# Editing a nanobody against an ester cyclase

The target, an ester cyclase from Ktedonobacteraceae: MSTENTKAIATRLADELFNKGNLGIADELIAPDGIDHNEPAGTDCRQHFKQVATMLRSAFPDLHFAFEDVIAEGDRVAARVTMSGTHQGPGAFFGVPPSGKRFEIQQMRVLRIVDGQMKDSWAVIDMLSWMQQLGAMPQRPTGNGEALLRGR

The starting nanobody binder, numbered sequentially: QVQLVESGGGLVQAGGSLRLSCAASGRTEDIINTGWFRQAPGKERDIVAAITFYDGSPYYADSVKGRFTISRDNAKNTVYLQMNSLKPEDTAVYYCNAFELNTRTNRLSESWGQGTQVTVSS

Predicted starting complex, target first:
Amino acid sequence: MSTENTKAIATRLADELFNKGNLGIADELIAPDGIDHNEPAGTDCRQHFKQVATMLRSAFPDLHFAFEDVIAEGDRVAARVTMSGTHQGPGAFFGVPPSGKRFEIQQMRVLRIVDGQMKDSWAVIDMLSWMQQLGAMPQRPTGNGEALLRGR
Amino acid sequence: QVQLVESGGGLVQAGGSLRLSCAASGRTEDIINTGWFRQAPGKERDIVAAITFYDGSPYYADSVKGRFTISRDNAKNTVYLQMNSLKPEDTAVYYCNAFELNTRTNRLSESWGQGTQVTVSS
């Protein structure tokens, strides 16, 4: 499979699911035995991705995933995504109630694509910054290099 | 692990007051938010009020604004819901919820209490 096809599968999966809310794309582009390595063993990957999309879109009706970098080699694709939205609700986000606050955070994800379907997924999501922007945790003081200077 | 214990539920006449308590024990340092949810028979569980731990900011559902007050006693690791001017529509099982972020593992989790019944009679 070409690296361009691998990139297209990754971006189409996320765009259809999270930007457009087309949940059926999970059945097309996620392997039935696919594994989300961020979840407990035995988790149904298709259903999990659908449930996350539903929850995020209920909390953030203006949810948007912007693909900043999409890099592929072999059967792997790595994506850097900027996620944004406004916590209008009506859904809560992990028990955090709607606040009307806007967020913009980074996610990094690596997918393994086999026979046109996602077989494996690994992600790191900036959860601390997400909670800070939604008002559930304090913001760090701003200032370039200040944290490094404190270590001296 | 956080354990949550609710208390203070009961039967009260319309117009009356109750105070619910939610005592947290165990590893409480990761808690970022605590709230109260309620579930009436045949209904989904709905948020009632919440308090953000780092600055004490409260949140109230529209149906309870001006009647309910959420507060926290940091020394006792306890969150309270003062419920005034109670209506029959407030009848539900009330659940305490704690929401945690483990910054070492970057994991979010929830803990729930067992629930306490509030019944408001006419």

All structures and binding changes here are computed predictions, not measurements.

## CDR3 near target Leu128

Problem: Does editing binder Thr103 to Arg improve complementarity with the target?

Solution: No, predicted binding is about unchanged. Threonine grazes target Leu128, while arginine rests against Leu128 and Met137, and binder Asp55 gains a backbone hydrogen bond with target Gly135. These additions bring no evident benefit, so the starting design remains the current lead.

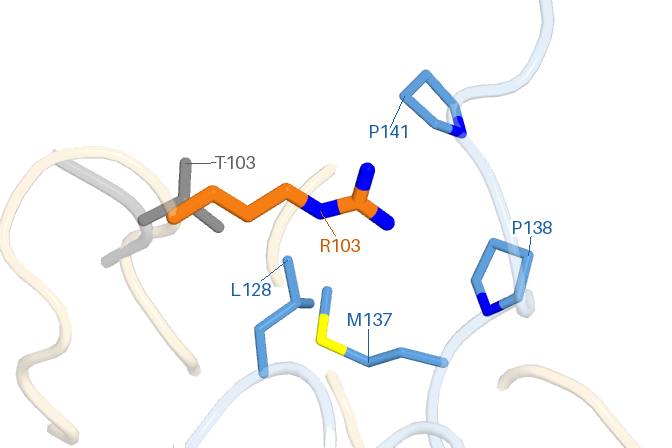
Thr103 to Arg, with the old side chain gray, the new one orange, and target Leu128, Met137, Pro138 and Pro141 blue. Dashes in these pictures mark polar contacts in a single prediction; some don't hold up in repeat predictions, and the text doesn't count them.

Problem: Is binder Leu101 to Phe predicted to be a gain-of-affinity edit?

Solution: Yes, predicted affinity improves. Both side chains meet target Met127, Leu128, Met131 and Met137, but the larger ring probably fills this mostly helical, hydrophobic patch better. This mutant becomes the current lead.

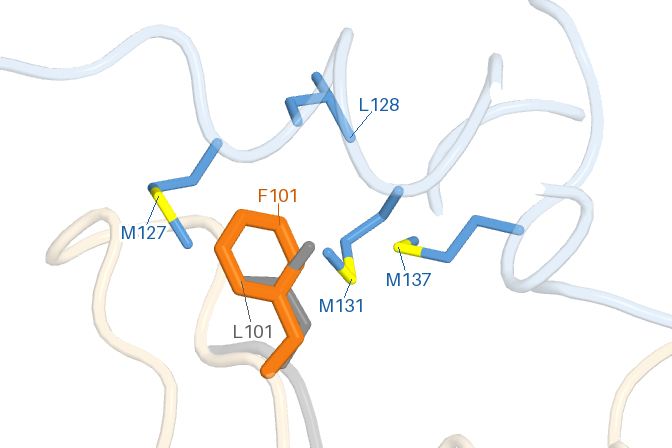
Leu101 to Phe among target Met127, Leu128, Met131 and Met137.

## CDR1 near target Gly95

Problem: Is binder Asn33 to Ala expected to give weaker binding than the current lead's?

Solution: Yes, weaker binding is predicted. Asparagine hydrogen-bonds to the backbone of target Gly95, whereas alanine only brushes Gly95 and Val96, apparently offering too little in exchange. Binder Tyr54 also loses target Ala136.

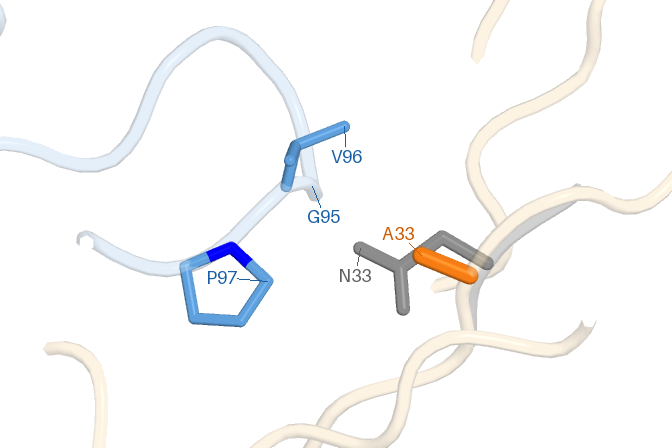
Asn33 to Ala beside target Gly95, Val96 and Pro97.

Problem: Is predicted binding increased, decreased or unchanged by binder Asn33 to Val?

Solution: Greatly increased, in the model. Valine also gives up the hydrogen bond and only skims target Gly95, Val96, Pro97 and Ala136, but binder Glu110 now bonds to the Gly95 backbone. That replacement, plus a branched shape suited to nonpolar surroundings, may explain the gain. This mutant becomes the current lead.

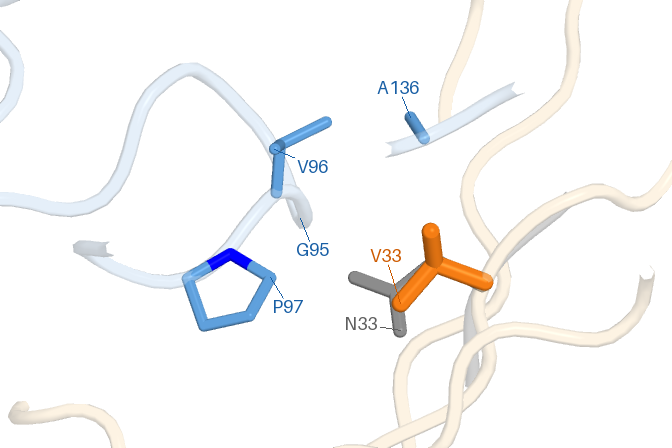
Asn33 to Val beside target Gly95, Val96, Pro97 and Ala136.

## Across the target's loops and helix

Problem: What is the expected outcome of binder Val33 to Asn, Phe99 to Tyr and Leu108 to Ile together?

Solution: Diminished binding is expected. Asn33 regains its bond to target Gly95, but position 99 loses target Val96 and Met131, and position 108 loses target Phe93 and Met131. Undoing the helpful valine is a plausible cause, though this mutant cannot separate the edits.

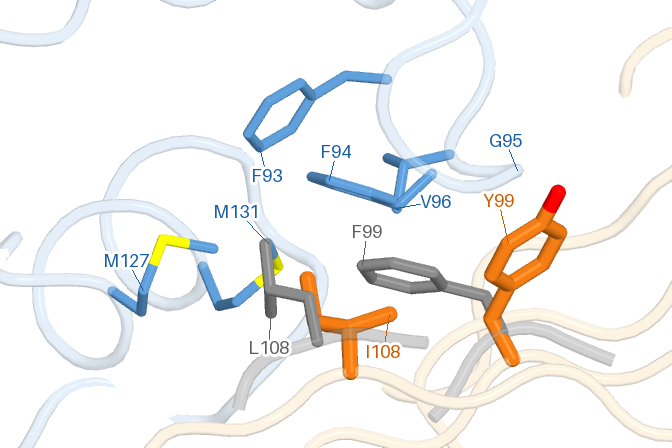
Leu108 to Ile and Phe99 to Tyr near target Phe93 through Val96, Met127 and Met131.

Problem: Do binder Tyr54 to Ile, Tyr59 to Ile and Leu108 to Val together improve complementarity?

Solution: No, modelled binding worsens. Ile54 keeps tyrosine's partners, but Ile59 loses target Pro98, and Val108 retains only target Phe94, losing Phe93, Met127 and Met131. The smaller side chains may collectively leave too much hydrophobic surface uncovered.

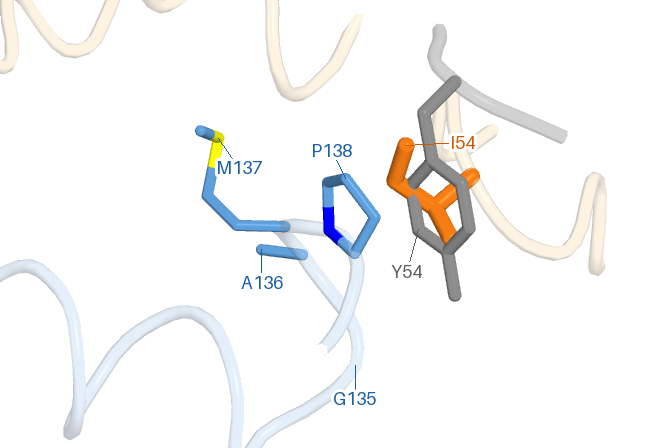
Tyr54 to Ile beside target Gly135 through Pro138.

Problem: Is combining binder Val33 to Gly, Asn97 to His and Phe101 to Trp expected to gain affinity?

Solution: No, predicted affinity falls sharply. His97 settles against target Gly95, Trp101 keeps phenylalanine's partners, and binder Arg107 gains a salt bridge with target Glu39, but Gly33 makes no lasting contact. Losing valine or crowding in tryptophan could outweigh the additions.

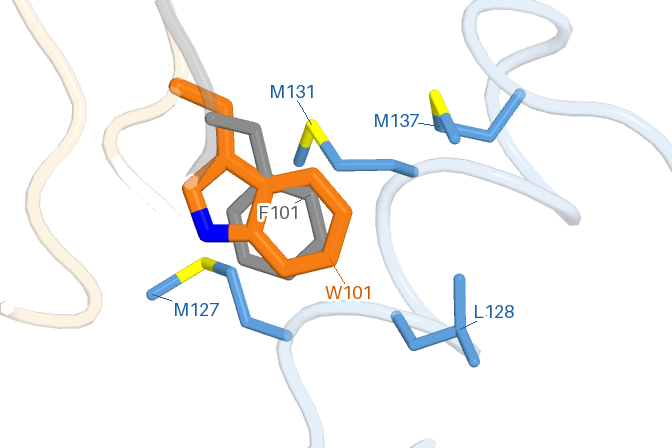
Phe101 to Trp among target Met127, Leu128, Met131 and Met137.

Problem: Is weaker binding expected from binder Glu110 to Gln?

Solution: Yes, weaker binding is predicted. Glutamine still lies against target Phe94 but loses the hydrogen bond to the Gly95 backbone. Because the two side chains are similar in size, the bond or the charge probably matters.

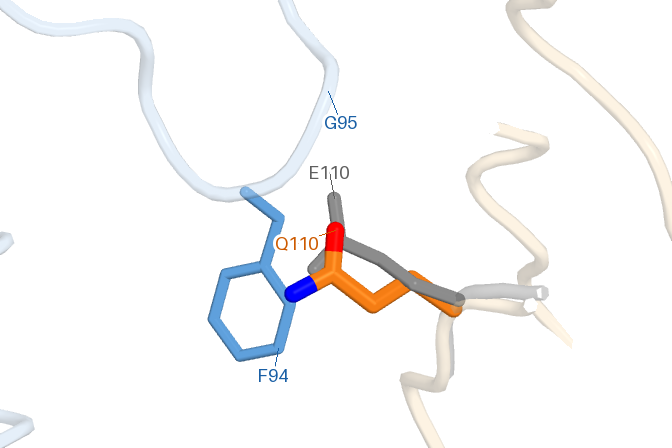
Glu110 to Gln beside target Phe94 and Gly95.

Problem: Does binder Ile32 to Phe increase predicted binding, decrease it or leave it unchanged?

Solution: Computed binding decreases greatly. The ring adds target Val96 and Ala136 to isoleucine's partners, Met131 and Met137, while binder Phe99 loses target Val96 and Met131. The new ring may be displacing its neighbour from useful space.

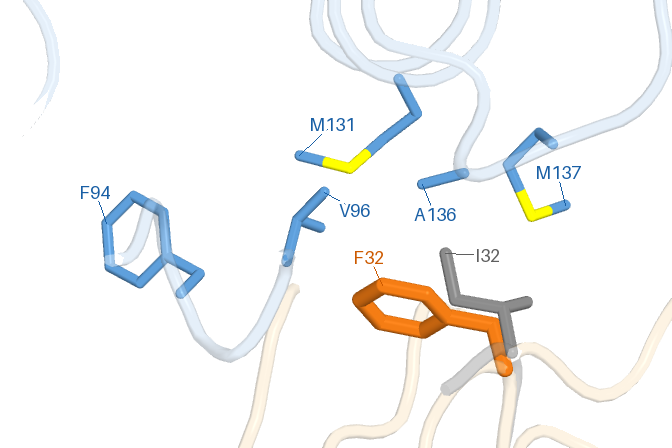
Ile32 to Phe among target Phe94, Val96, Met131, Ala136 and Met137.

## Around target Pro97

Problem: What binding outcome is expected from binder Val33 to Pro?

Solution: Much weaker binding is expected. Valine sits lightly against the target's Gly95 to Pro97 loop, but this mutant cannot be placed reliably, so its contacts are unknown. Proline restricts the backbone and lacks an amide hydrogen, which may distort CDR1.

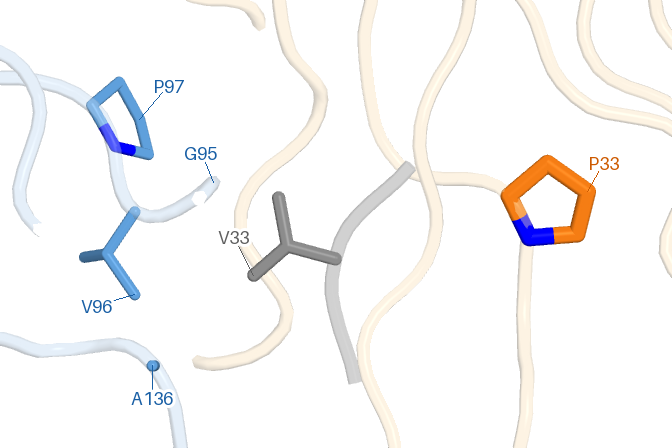
Val33 to Pro, overlaid on the earlier design's pose, near target Gly95, Val96, Pro97 and Ala136.

Problem: Does binder Ala50 to Asp improve the fit at the interface?

Solution: No, predicted binding worsens severely, and no trustworthy complex emerges. Alanine's methyl group rests on target Pro97. A larger, charged group would probably shed water there without finding a polar partner.

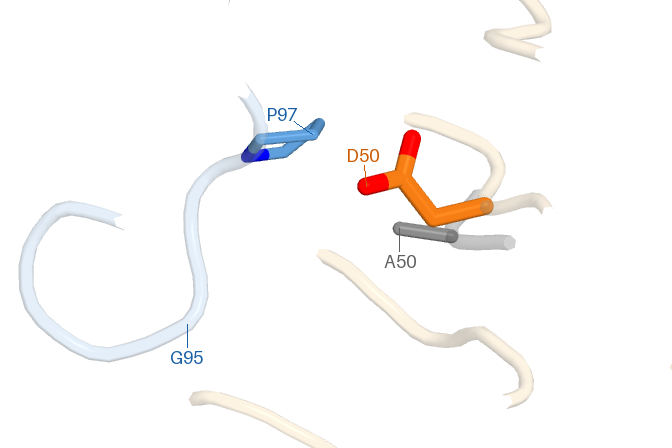
Ala50 to Asp near target Gly95 and Pro97.

## CDR2 and CDR3 on the hydrophobic surface

Problem: Is binder Tyr54 to Val predicted to be a gain-of-affinity edit?

Solution: No, it reduces predicted affinity. Valine still meets target Ala136, Met137 and Pro138, but binder Ile32, Ile47 and Thr52 lose target Met131, Pro97 and Ala136, respectively. Removing the ring seems to loosen the surrounding fit in this design.

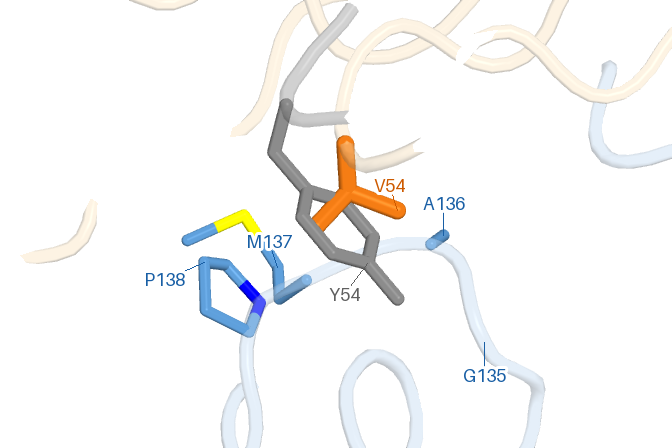
Tyr54 to Val beside target Gly135 through Pro138.

Problem: Is weaker binding expected from binder Thr52 to Ile, Tyr54 to Val and Leu108 to Ile together?

Solution: No, better binding is predicted. Position 52, now nonpolar, switches from target Ala136 to Val96, and Val54 keeps tyrosine's partners. Ile108 holds target Phe94, Met127 and Met131 but releases Phe93. Since Val54 alone is unfavorable, one or both accompanying edits presumably compensate. All three pass into the current lead.

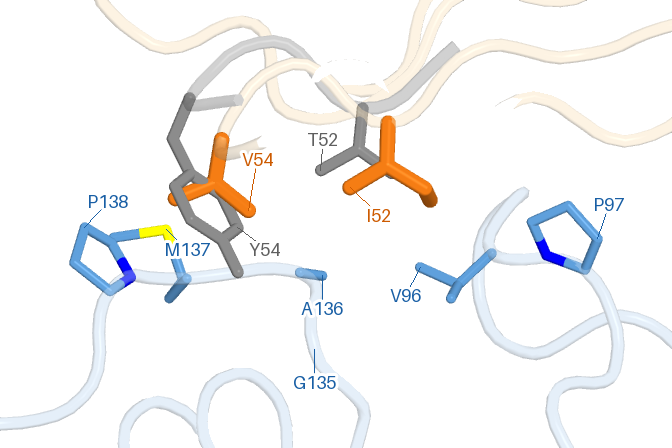
Tyr54 to Val and Thr52 to Ile near target Val96, Pro97 and Gly135 through Pro138.

Problem: Is modelled binding increased, decreased or unchanged by returning binder Ile108 to Leu?

Solution: Sharply decreased, by prediction. Leucine keeps target Phe94 and Met127 but misses Met131, while binder Ile32 loses target Met131 and binder Ile52 loses target Val96. This isolates Ile108 as important in the current lead, perhaps because branching nearer the backbone suits the surrounding packing.

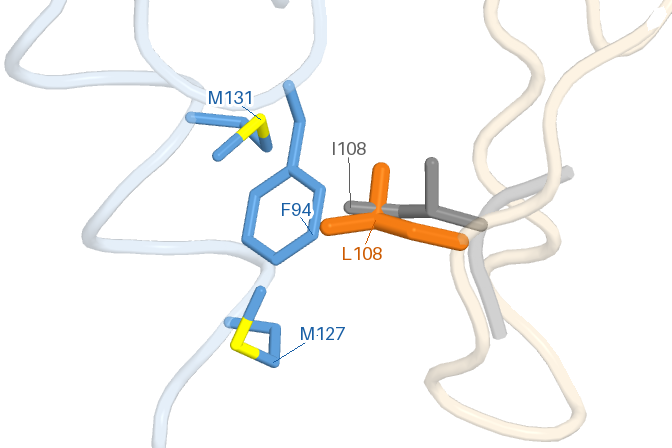
Ile108 to Leu among target Phe94, Met127 and Met131.

## Target Phe94 and the wider interface

Problem: What is the expected outcome of binder Phe99 to Glu?

Solution: Greatly diminished binding is expected. Glutamate still reaches target Phe94 and Gly95, but a carboxylate is probably a poor replacement for a ring against this nonpolar surface. A new hydrogen bond from binder Asn106 to the backbone of target Leu128 does not rescue it.

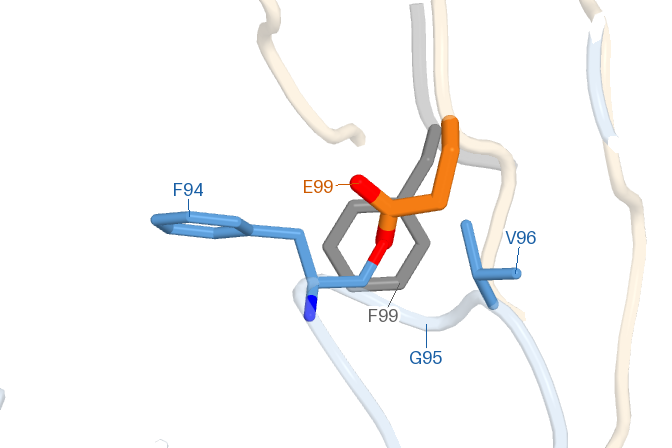
Phe99 to Glu beside target Phe94, Gly95 and Val96.

Problem: Does binder Phe99 to Tyr improve complementarity?

Solution: No, modelled binding is essentially unchanged, and the current lead keeps Phe99. Tyrosine preserves the ring against target Phe94 and Gly95, and its hydroxyl appears to be merely tolerated.

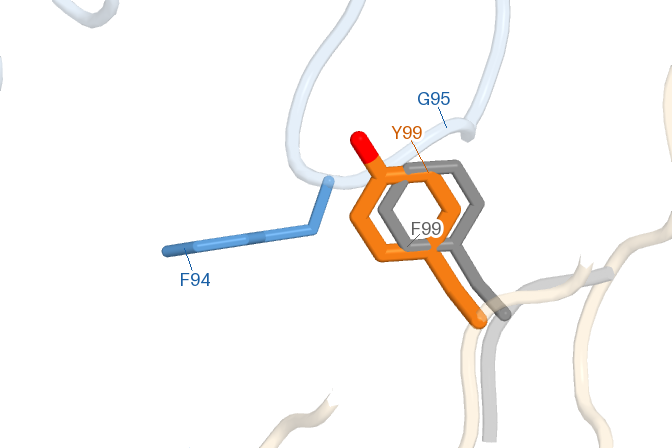
Phe99 to Tyr beside target Phe94 and Gly95.

Problem: Do binder Ile32 to Leu, Tyr59 to Lys and Asn106 to His together raise computed affinity?

Solution: No, predicted affinity drops steeply. Leu32 adds target Ala136 and Met137, and Lys59 bonds to the backbone of target Pro98. His106 gains target Leu128 but forfeits asparagine's hydrogen bond to the Ile125 backbone, while binder Ile52 loses target Val96. These losses may dominate, but no single edit can be blamed.

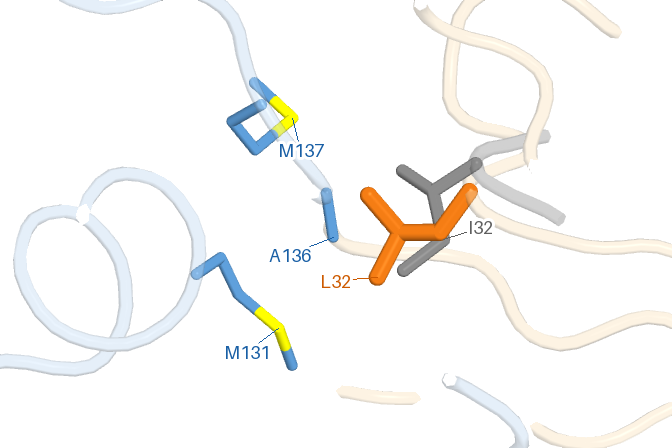
Ile32 to Leu among target Met131, Ala136 and Met137.

## The whole interface

The best design carries Asn33 to Val, Thr52 to Ile, Tyr54 to Val, Leu101 to Phe and Leu108 to Ile. Its interface is confidently modelled, and it is predicted to bind far better than the start.

Its sequence: QVQLVESGGGLVQAGGSLRLSCAASGRTEDIIVTGWFRQAPGKERDIVAAIIFVDGSPYYADSVKGRFTISRDNAKNTVYLQMNSLKPEDTAVYYCNAFEFNTRTNRISESWGQGTQVTVSS

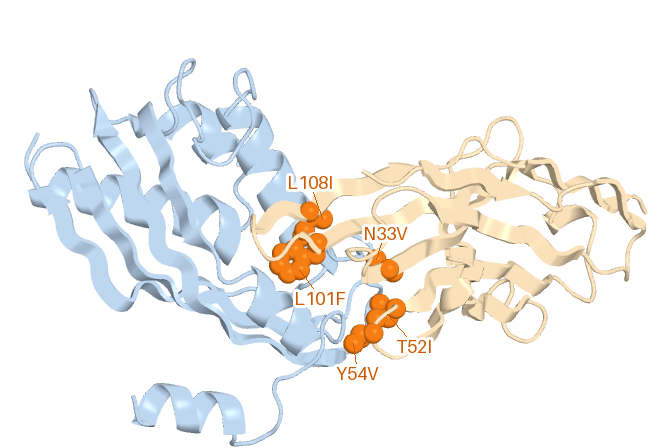
The final complex, with the target pale blue, the binder pale orange and the changed side chains as orange spheres.

The predictions favor closely fitted hydrophobic side chains. On the binder, these are Phe101, Ile108 and Ile32 around target Met131, a Phe or Tyr ring at 99 against target Phe94, Val33 beside target Gly95, and a small Ala50 against target Pro97. Binder Ile52 and Val54 are supported only as a set with Ile108.

Binder Glu110 is preferred over glutamine. Binder Tyr59 on target Pro97 and the hydrogen bond from binder Asn106 to target Ile125 persist, though neither position is tested alone.

The predictions disfavor negative charge at binder positions 50 and 99, a bulky ring at 32, and proline or alanine at 33. Extra contacts alone do not ensure better predicted binding, especially when neighbouring residues lose theirs.